# Mutating a minibinder against a Collimonas Hpt domain

The target was an Hpt domain protein from Collimonas. Its site was mostly helical, with a hydrophobic patch bordered by polar and charged side chains.

Target sequence: MFLKHSYNDKSVFVDLCKLFLQVGGEQFARLKSAVQAGNVSATTQECHALKGTLLISGADAAVRLLDQIEIEFNRKKRVCTTEKIIELQNEIMLTLDEVRDFLVELESLELQY

Starting 78-residue minibinder: SFFAEKKKAFERIEERKEEIEELSENGKISDKVKKKLDFVLEVLLAFLKDGNLSVETLIQIIRVLEKVQKLLDPAAKQ

Predicted structure:
């Protein structure tokens, strides 16, 4: 006997996707601030947090960029270029667009039932 | 306090994981539902590990966790 909870678990997923978008935005804003300040320790911490979030979604390109930023700050003591930050922003926006597409898909499934 | 609520959220995630496992083993939730809820909990856990987590984000994590509990409460009564 199956439980009637497919409708209820979609509401959880809708809220989870909204939370993902909020957390991703907060983490990226914090990373930008740390990089602009030249703060190596803060940049490393924010890279780790954002990588943790992005690994959930399979955003390999964004994770690779974060690895590069972390290496530049930890090993070479270099400030990340504006171009690299823009590239990272673009990859994160692609990941967030995938999450939004998943939200639309979830809403379409509700219309089927 | 913020730290105390964060610690409670970690504990609640572990409790929900254990409850989901028991419900699945007893046939009270499907494997598909189990996989979905396990994924939700792993996402919430990843967010809780953020050392600079905002209060607003913690509140929303707790709200999602409460929704998971509400899904499980009817299944546990079977």
């Amino acid at each position: 006997m199956f439980l009637k909870h497919s409708y209820n678990d979609k509401s959880v997923f809708v809220d989870l996707c909204k939370l993902f978008l909020q957390v991703g935005g907060e983490q990226f804003a914090r990373l930008k601030s740390a990089v602009q300040a030249g703060n190596v320790s803060a940049t490393t911490q924010e890279c780790h947090a954002l990588k943790g979030t992005l690994l959930i979604s399979g955003a390999d390109a964004a994770v690779r960029l974060l690895d590069q930023i972390e290496i530049e700050f930890n090993r070479k003591k270099r400030v990340c270029t504006t171009e690299k930050i823009i590239e990272l922003q673009n990859e994160i926006m692609l990941t967030l667009d995938e999450v939004r597409d998943f939200l639309v898909e979830l809403e379409s499934l509700e219309l089927q039932y | 306090s913020f730290f105390a609520e964060k610690k409670k959220a970690f504990e609640r995630i572990e409790e929900r994981k254990e409850e989901i496992e028991e419900l699945s083993e007893n046939g009270k939730i499907s494997d598909k539902v189990k996989k979905k809820l396990d994924f939700v909990l792993e996402v919430l856990l990843a967010f809780l590990k953020d050392g600079n987590l905002s209060v607003e984000t913690l509140i929303q994590i707790i709200r999602v966790l409460e929704k998971v509990q509400k899904l499980l409460d009817p299944a546990a009564k079977q």

The binder's second helix lay across the target's F13, L16, L19, F20 and I56. The following loop reached target Q27, R30 and E46, and the third helix ran past target Q22, D15 and V12.

All structures and outcomes here were computed, and none was confirmed by experiment. Each mutant was built on the best design so far, the incumbent, and compared with it. Mutations always refer to the binder.

## N52Q/I61S

This mutant was predicted to be far less able to bind the target. In the loop, N52 had hydrogen-bonded to target R30 and E46, while I61 on helix 3 had grazed target L19. The mutant could not be placed reliably, so the contacts left the cause open.

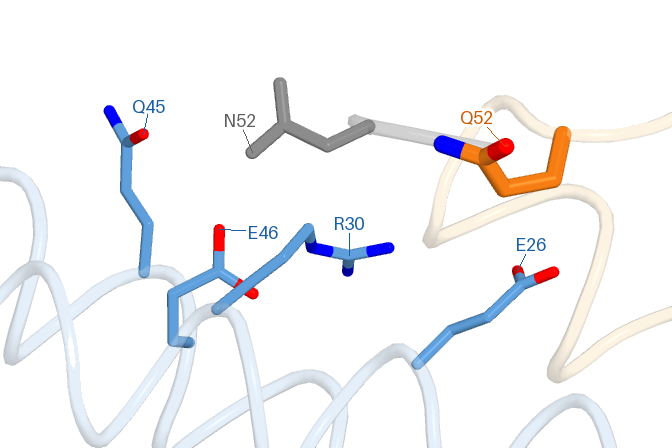
N52Q, laid onto the earlier pose near target R30 and E46, with the old side chain gray, the new one orange and target residues blue. Dashes in these pictures mark polar contacts in a single prediction; a bond that most other predictions lack is treated as absent in the text.

## V33P/K36L/A46F

These helix 2 mutations likely loosened binding. L36 kept the lysine's contact with target F13, and F46 rested on target G52, T53 and I56, which alanine had hardly reached. P33 lost a faint contact with target D9. Proline may have strained the helix, or the new ring may have crowded the site.

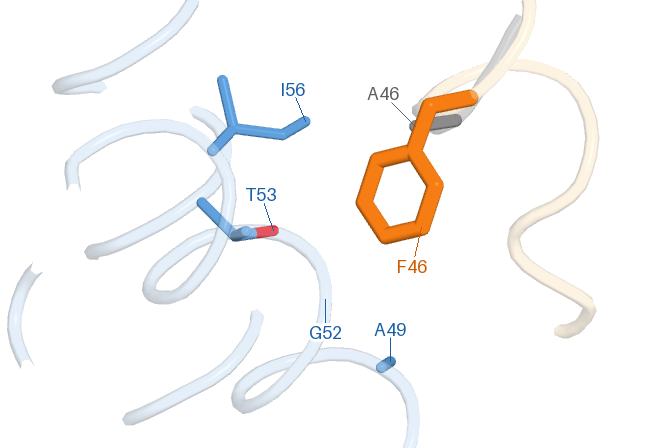
A46F beside target G52, T53 and I56.

## K28Y/D50L/Q60T

With these installed, the model gave a far inferior binder and no dependable pose. Loop residue K28 had made no steady contact, and Q60 on helix 3 had only brushed target L19. Loop residue D50, however, had hydrogen-bonded to target Q27 and formed a salt bridge with R30. Leucine can do neither, making it a plausible suspect.

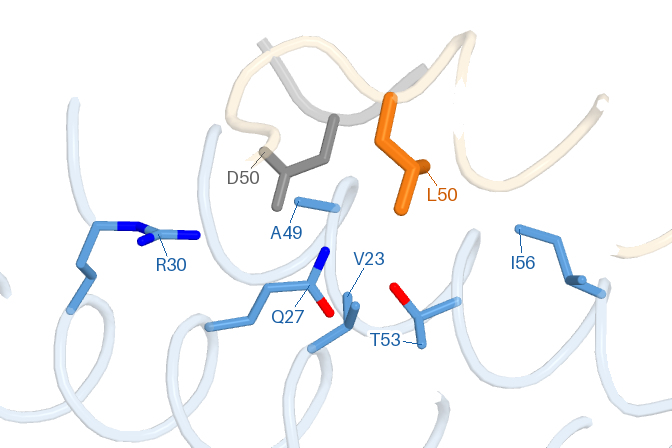
D50L near target Q27 and R30.

## K36S/N52G

Neither this mutant nor the incumbent was the better predicted binder. S36 on helix 2 gave up close contact with target F13. G52 in the loop lost the hydrogen bond to target E46 but kept the backbone one to R30. The pose shifted, bringing binder F39 against target M1, F2 and H5, which may have offset the losses.

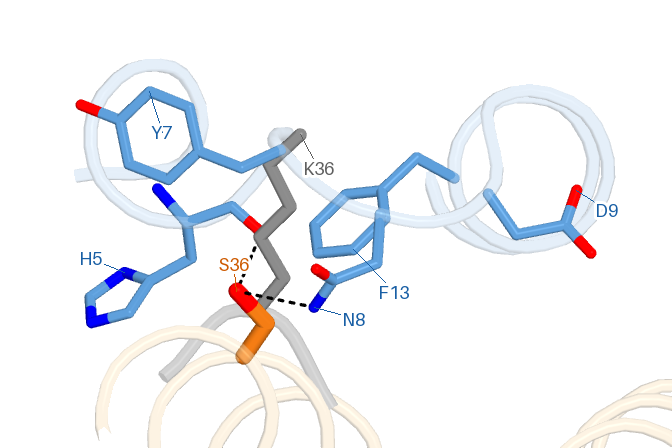
K36S near target H5, Y7 and F13.

## E42S/Q60K

Predicted binding strength grew, and this mutant became the incumbent. On helix 3, K60 lay against target L19 and Q22 and hydrogen-bonded to Q22, where glutamine had only skimmed L19. Lysine suits such a border, with a greasy stem and a polar tip. On helix 2, S42 lightly touched target I56, whereas glutamate had made no steady contact. Either mutation could have contributed.

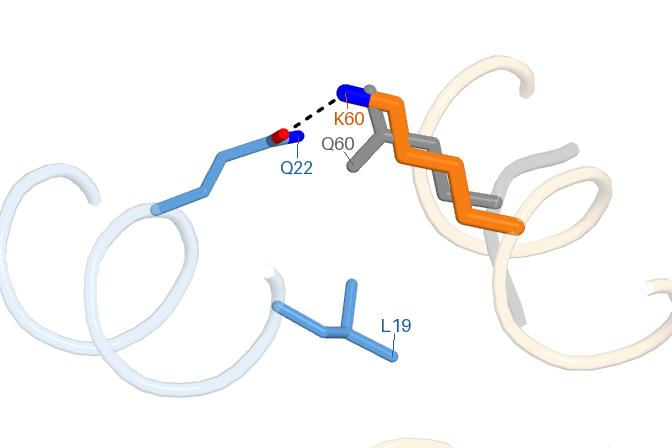
Q60K alongside target L19 and Q22.

## F39L/F47W/K67Y

This trio likely disfavored complex formation heavily, and no reliable pose emerged. On helix 2, F39 had covered target F13, L16 and I56, and F47 had sat among L19, F20, V23 and T53. On helix 3, K67 had bonded to target S11 and D15. Reshaping both rings while removing a salt bridge was probably too disruptive.

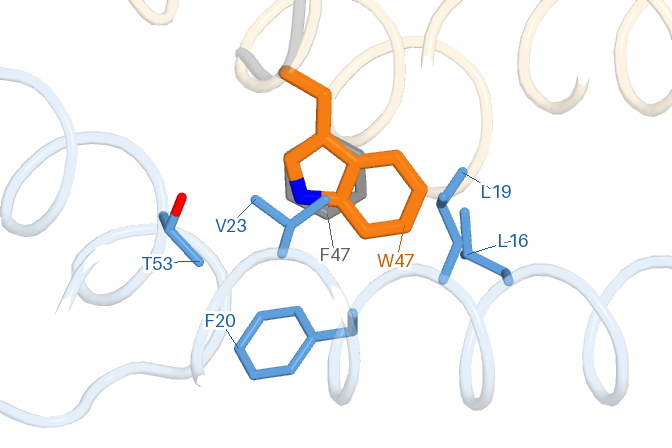
F47W, laid onto the earlier pose among target L19, F20, V23 and T53.

## K28F/D50E

These loop mutations were predicted to leave the binder much less able to bind. F28 lost the lysine's faint touch on target F2. E50 kept the salt bridge to target R30 and stayed near the like-charged E46, but lost its contacts with Q27 and A49. Binder L44 also left target L16. The aspartate's shorter reach may have mattered along with its charge.

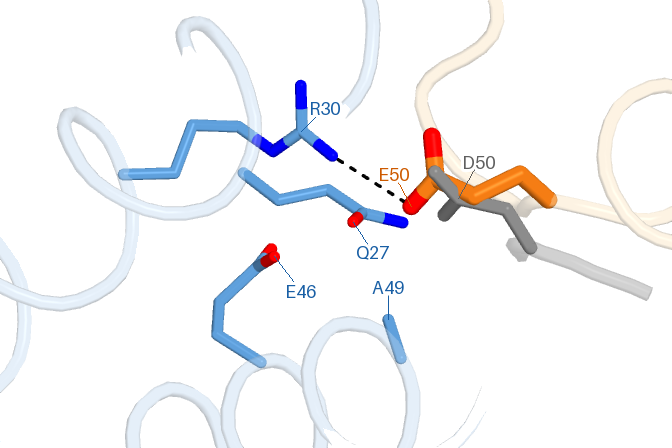
D50E near target Q27, R30, E46 and A49.

## F39Y/F47Y/N52D

Binding was likely far looser, and the model found no convincing pose. The tyrosines added hydroxyls to helix 2 rings that had faced largely hydrophobic surface. In the loop, D52 put a negative charge where asparagine had hydrogen-bonded to the acidic target E46. Any of these could have been costly.

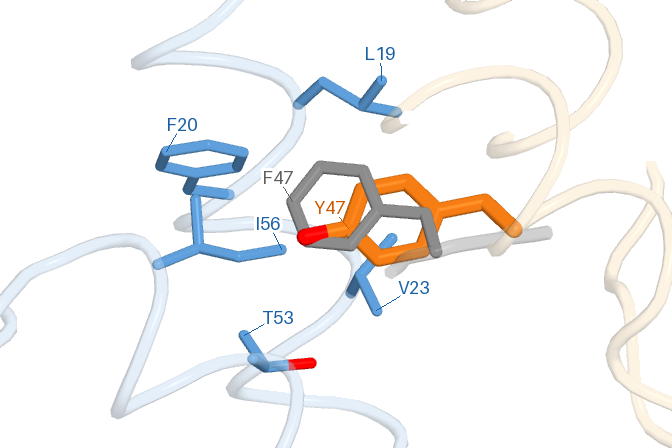
F47Y among target L19, F20, V23 and T53.

## L44I/F47T

This helix 2 pair made for a far inferior predicted binder, with no trustworthy placement. L44 had contacted target L16, and F47 had filled the space by L19, F20 and V23. Threonine is probably too small to replace that ring, and both new residues branch at the beta carbon, which suits helices less well.

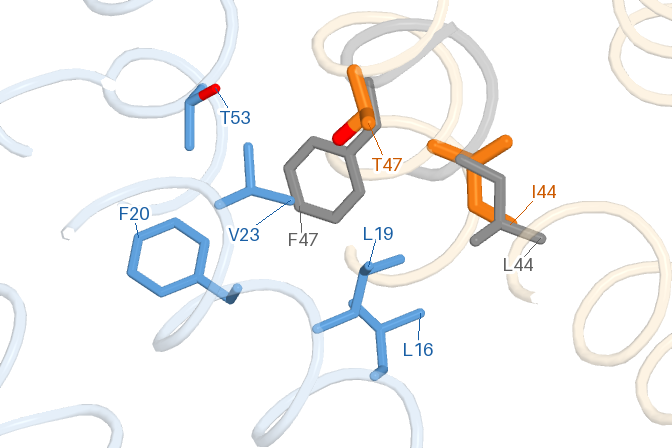
F47T and L44I near target L16, L19, F20 and V23.

## K28E/K67P

Of the two designs, the incumbent was the better predicted binder by far. E28 in the loop made no steady contact. P67 merely grazed target V12, losing the hydrogen bond to S11 and the salt bridge to D15. Proline may also have bent helix 3, and even helix 2 lost contacts with target F13, L16 and I56.

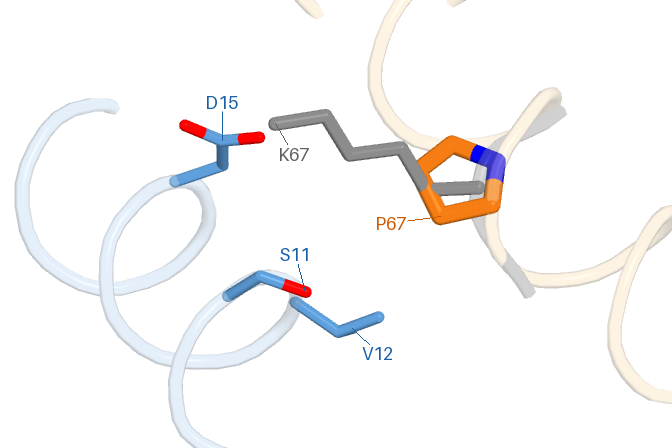
K67P near target S11, V12 and D15.

## F39V/V64W/Q78L

Computed binding strength shrank sharply. V39 on helix 2 kept only target I56. W64 on helix 3 pressed against target V12 and L16 and hydrogen-bonded to the V12 backbone, where valine had made little contact. The terminal L78 lost a faint touch on target F2. The pose shifted, and binder V40 left target V12 and F13, suggesting that new contacts came at the expense of the original fit.

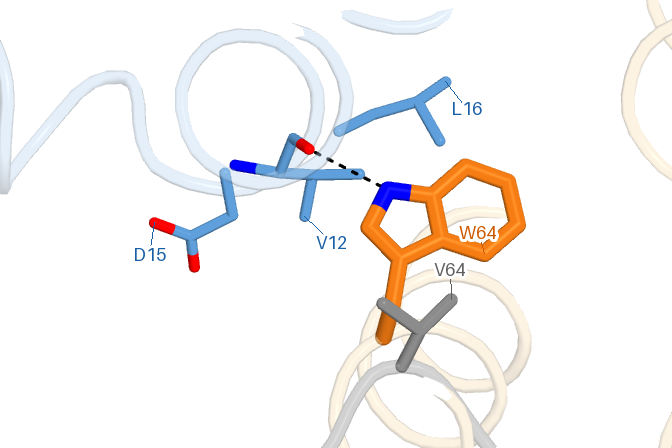
V64W beside target V12, D15 and L16.

## F39A/F47N/E56D

These mutations likely disfavored the complex strongly, leaving its pose unresolved. Alanine and asparagine removed both helix 2 rings from the hydrophobic patch. That seems a likelier cause than shortening E56 on helix 3, which had only brushed target Q22.

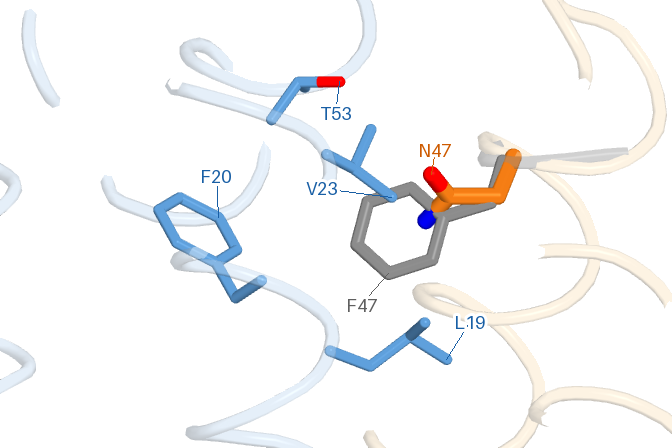
F47N, laid onto the earlier pose among target L19, F20, V23 and T53.

## F39I/L71R

This mutant was expected to be far less able to bind. I39 on helix 2 met target F102 instead of F13, L16 and I56. R71 on helix 3 traded leucine's packing against target N8 and D9 for a salt bridge to D9. That bridge apparently could not repay the lost packing.

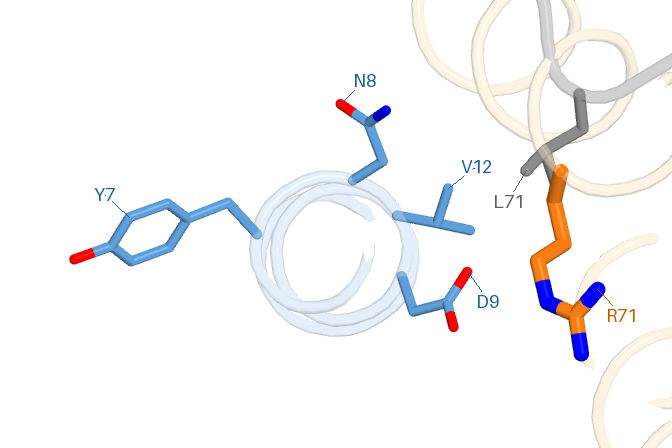
L71R near target N8 and D9.

## T57I/K77A

Binding was likely on par with the incumbent, which stayed. On helix 3, I57 exchanged a hydrogen bond to target Q22 for packing against L19, Q22 and V23, while binder E56 picked up a bond to Q22. Position 77, farther along the helix, made no steady contact in either form. Gains and losses seem to have balanced.

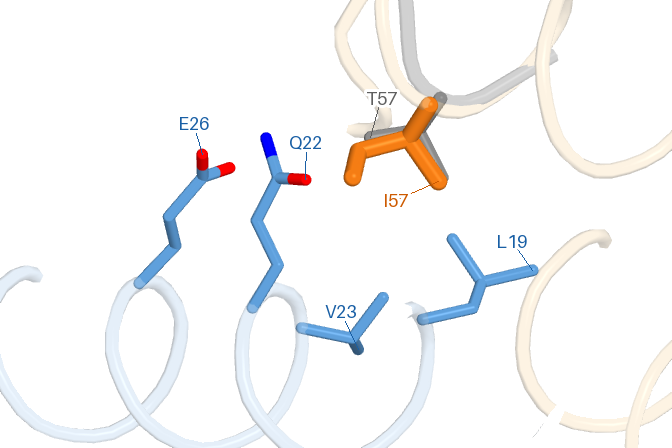
T57I beside target L19, Q22 and V23.

## I29T/L71M

With this pair, the design was predicted to be an inferior binder. T29 in a loop lost a light touch on target F2. M71 on helix 3 leaned on target V12 instead of N8 and D9, and the pose shifted. Leucine may have seated this end of the helix better.

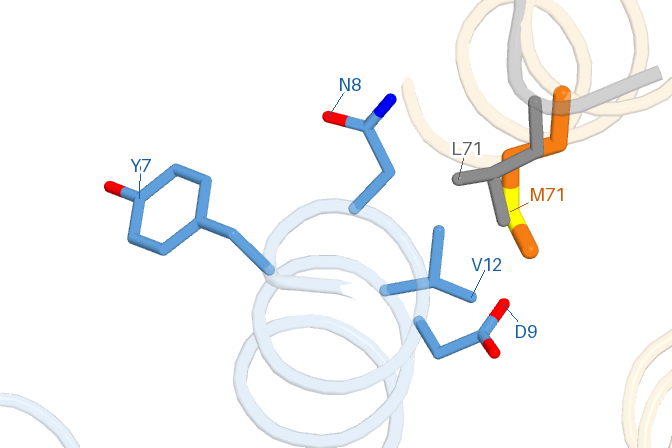
L71M near target N8, D9 and V12.

## L44V/I61Y

The model preferred the incumbent by a wide margin and could not place the mutant with confidence. Valine shortened the helix 2 side chain that had reached target L16. Tyrosine added bulk on helix 3, where isoleucine had just reached target L19. A gap, a clash or a disturbed binder core could each explain the result.

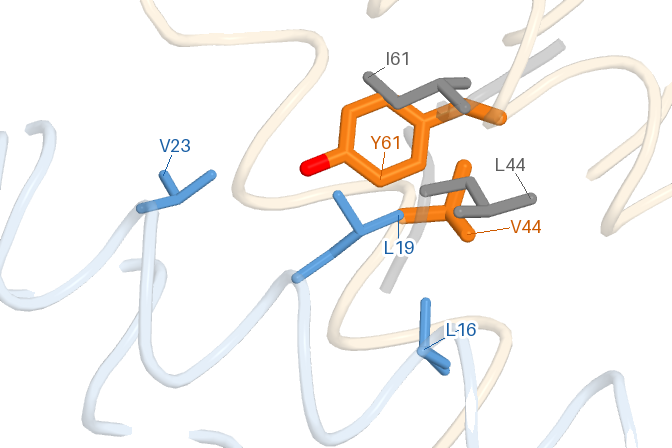
I61Y and L44V near target L16, L19 and V23.

## V43L/I59Q/V64I

Predicted binding strength rose, and this mutant replaced the incumbent. L43 on helix 2 kept target L16 and I56 and added F20. I64 on helix 3 settled against target D15 and L16, where valine had only skimmed V12 and D15. Nearby, position 59 made no steady contact before or after. The slightly larger side chains probably filled spare room around L16, though neither was tested alone.

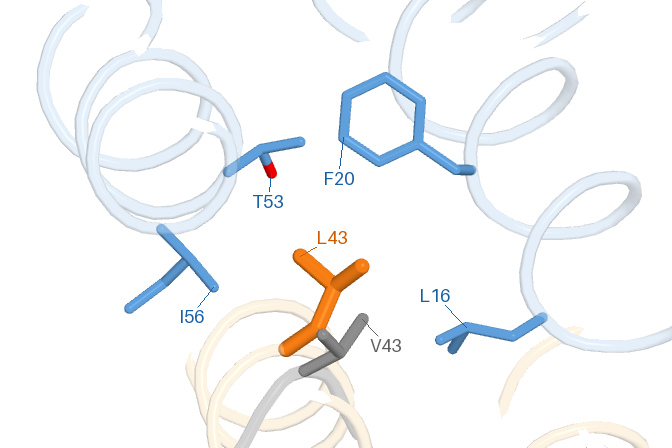
V43L among target L16, F20 and I56.

## The final design

The best design carried E42S/V43L/I59Q/Q60K/V64I. It had a confidently modelled interface and was predicted to bind far better than the start.

Final sequence: SFFAEKKKAFERIEERKEEIEELSENGKISDKVKKKLDFVLSLLLAFLKDGNLSVETLQKIIRILEKVQKLLDPAAKQ

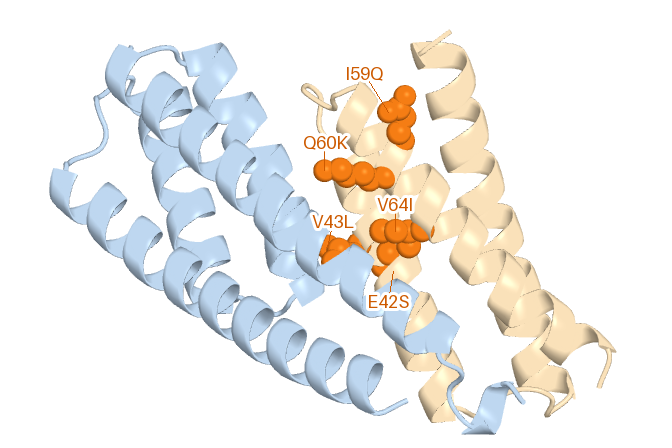
The final complex, with the target pale blue, the binder pale orange and side chains that differ from the start as orange spheres.

## What this target wants

The predictions favored a hydrophobic helix 2 face, with F39, V40, L43, L44 and F47 covering the patch around target L16, F20 and I56. Every mutant that replaced F39, L44 or F47 fared far worse, though each carried other mutations too. Modest enlargement, to leucine at binder position 43 and isoleucine at 64, accompanied a gain.

At the rim, they favored binder D50 for target Q27 and R30, K60 for L19 and Q22, K67 for S11 and D15, and leucine at 71 against N8 and D9. A small serine served at 42, and positions 36, 52 and 57 tolerated some substitutions.

The predictions argued against prolines in the contacting helices, much bulkier side chains near the patch, and trading established packing for a new polar bond.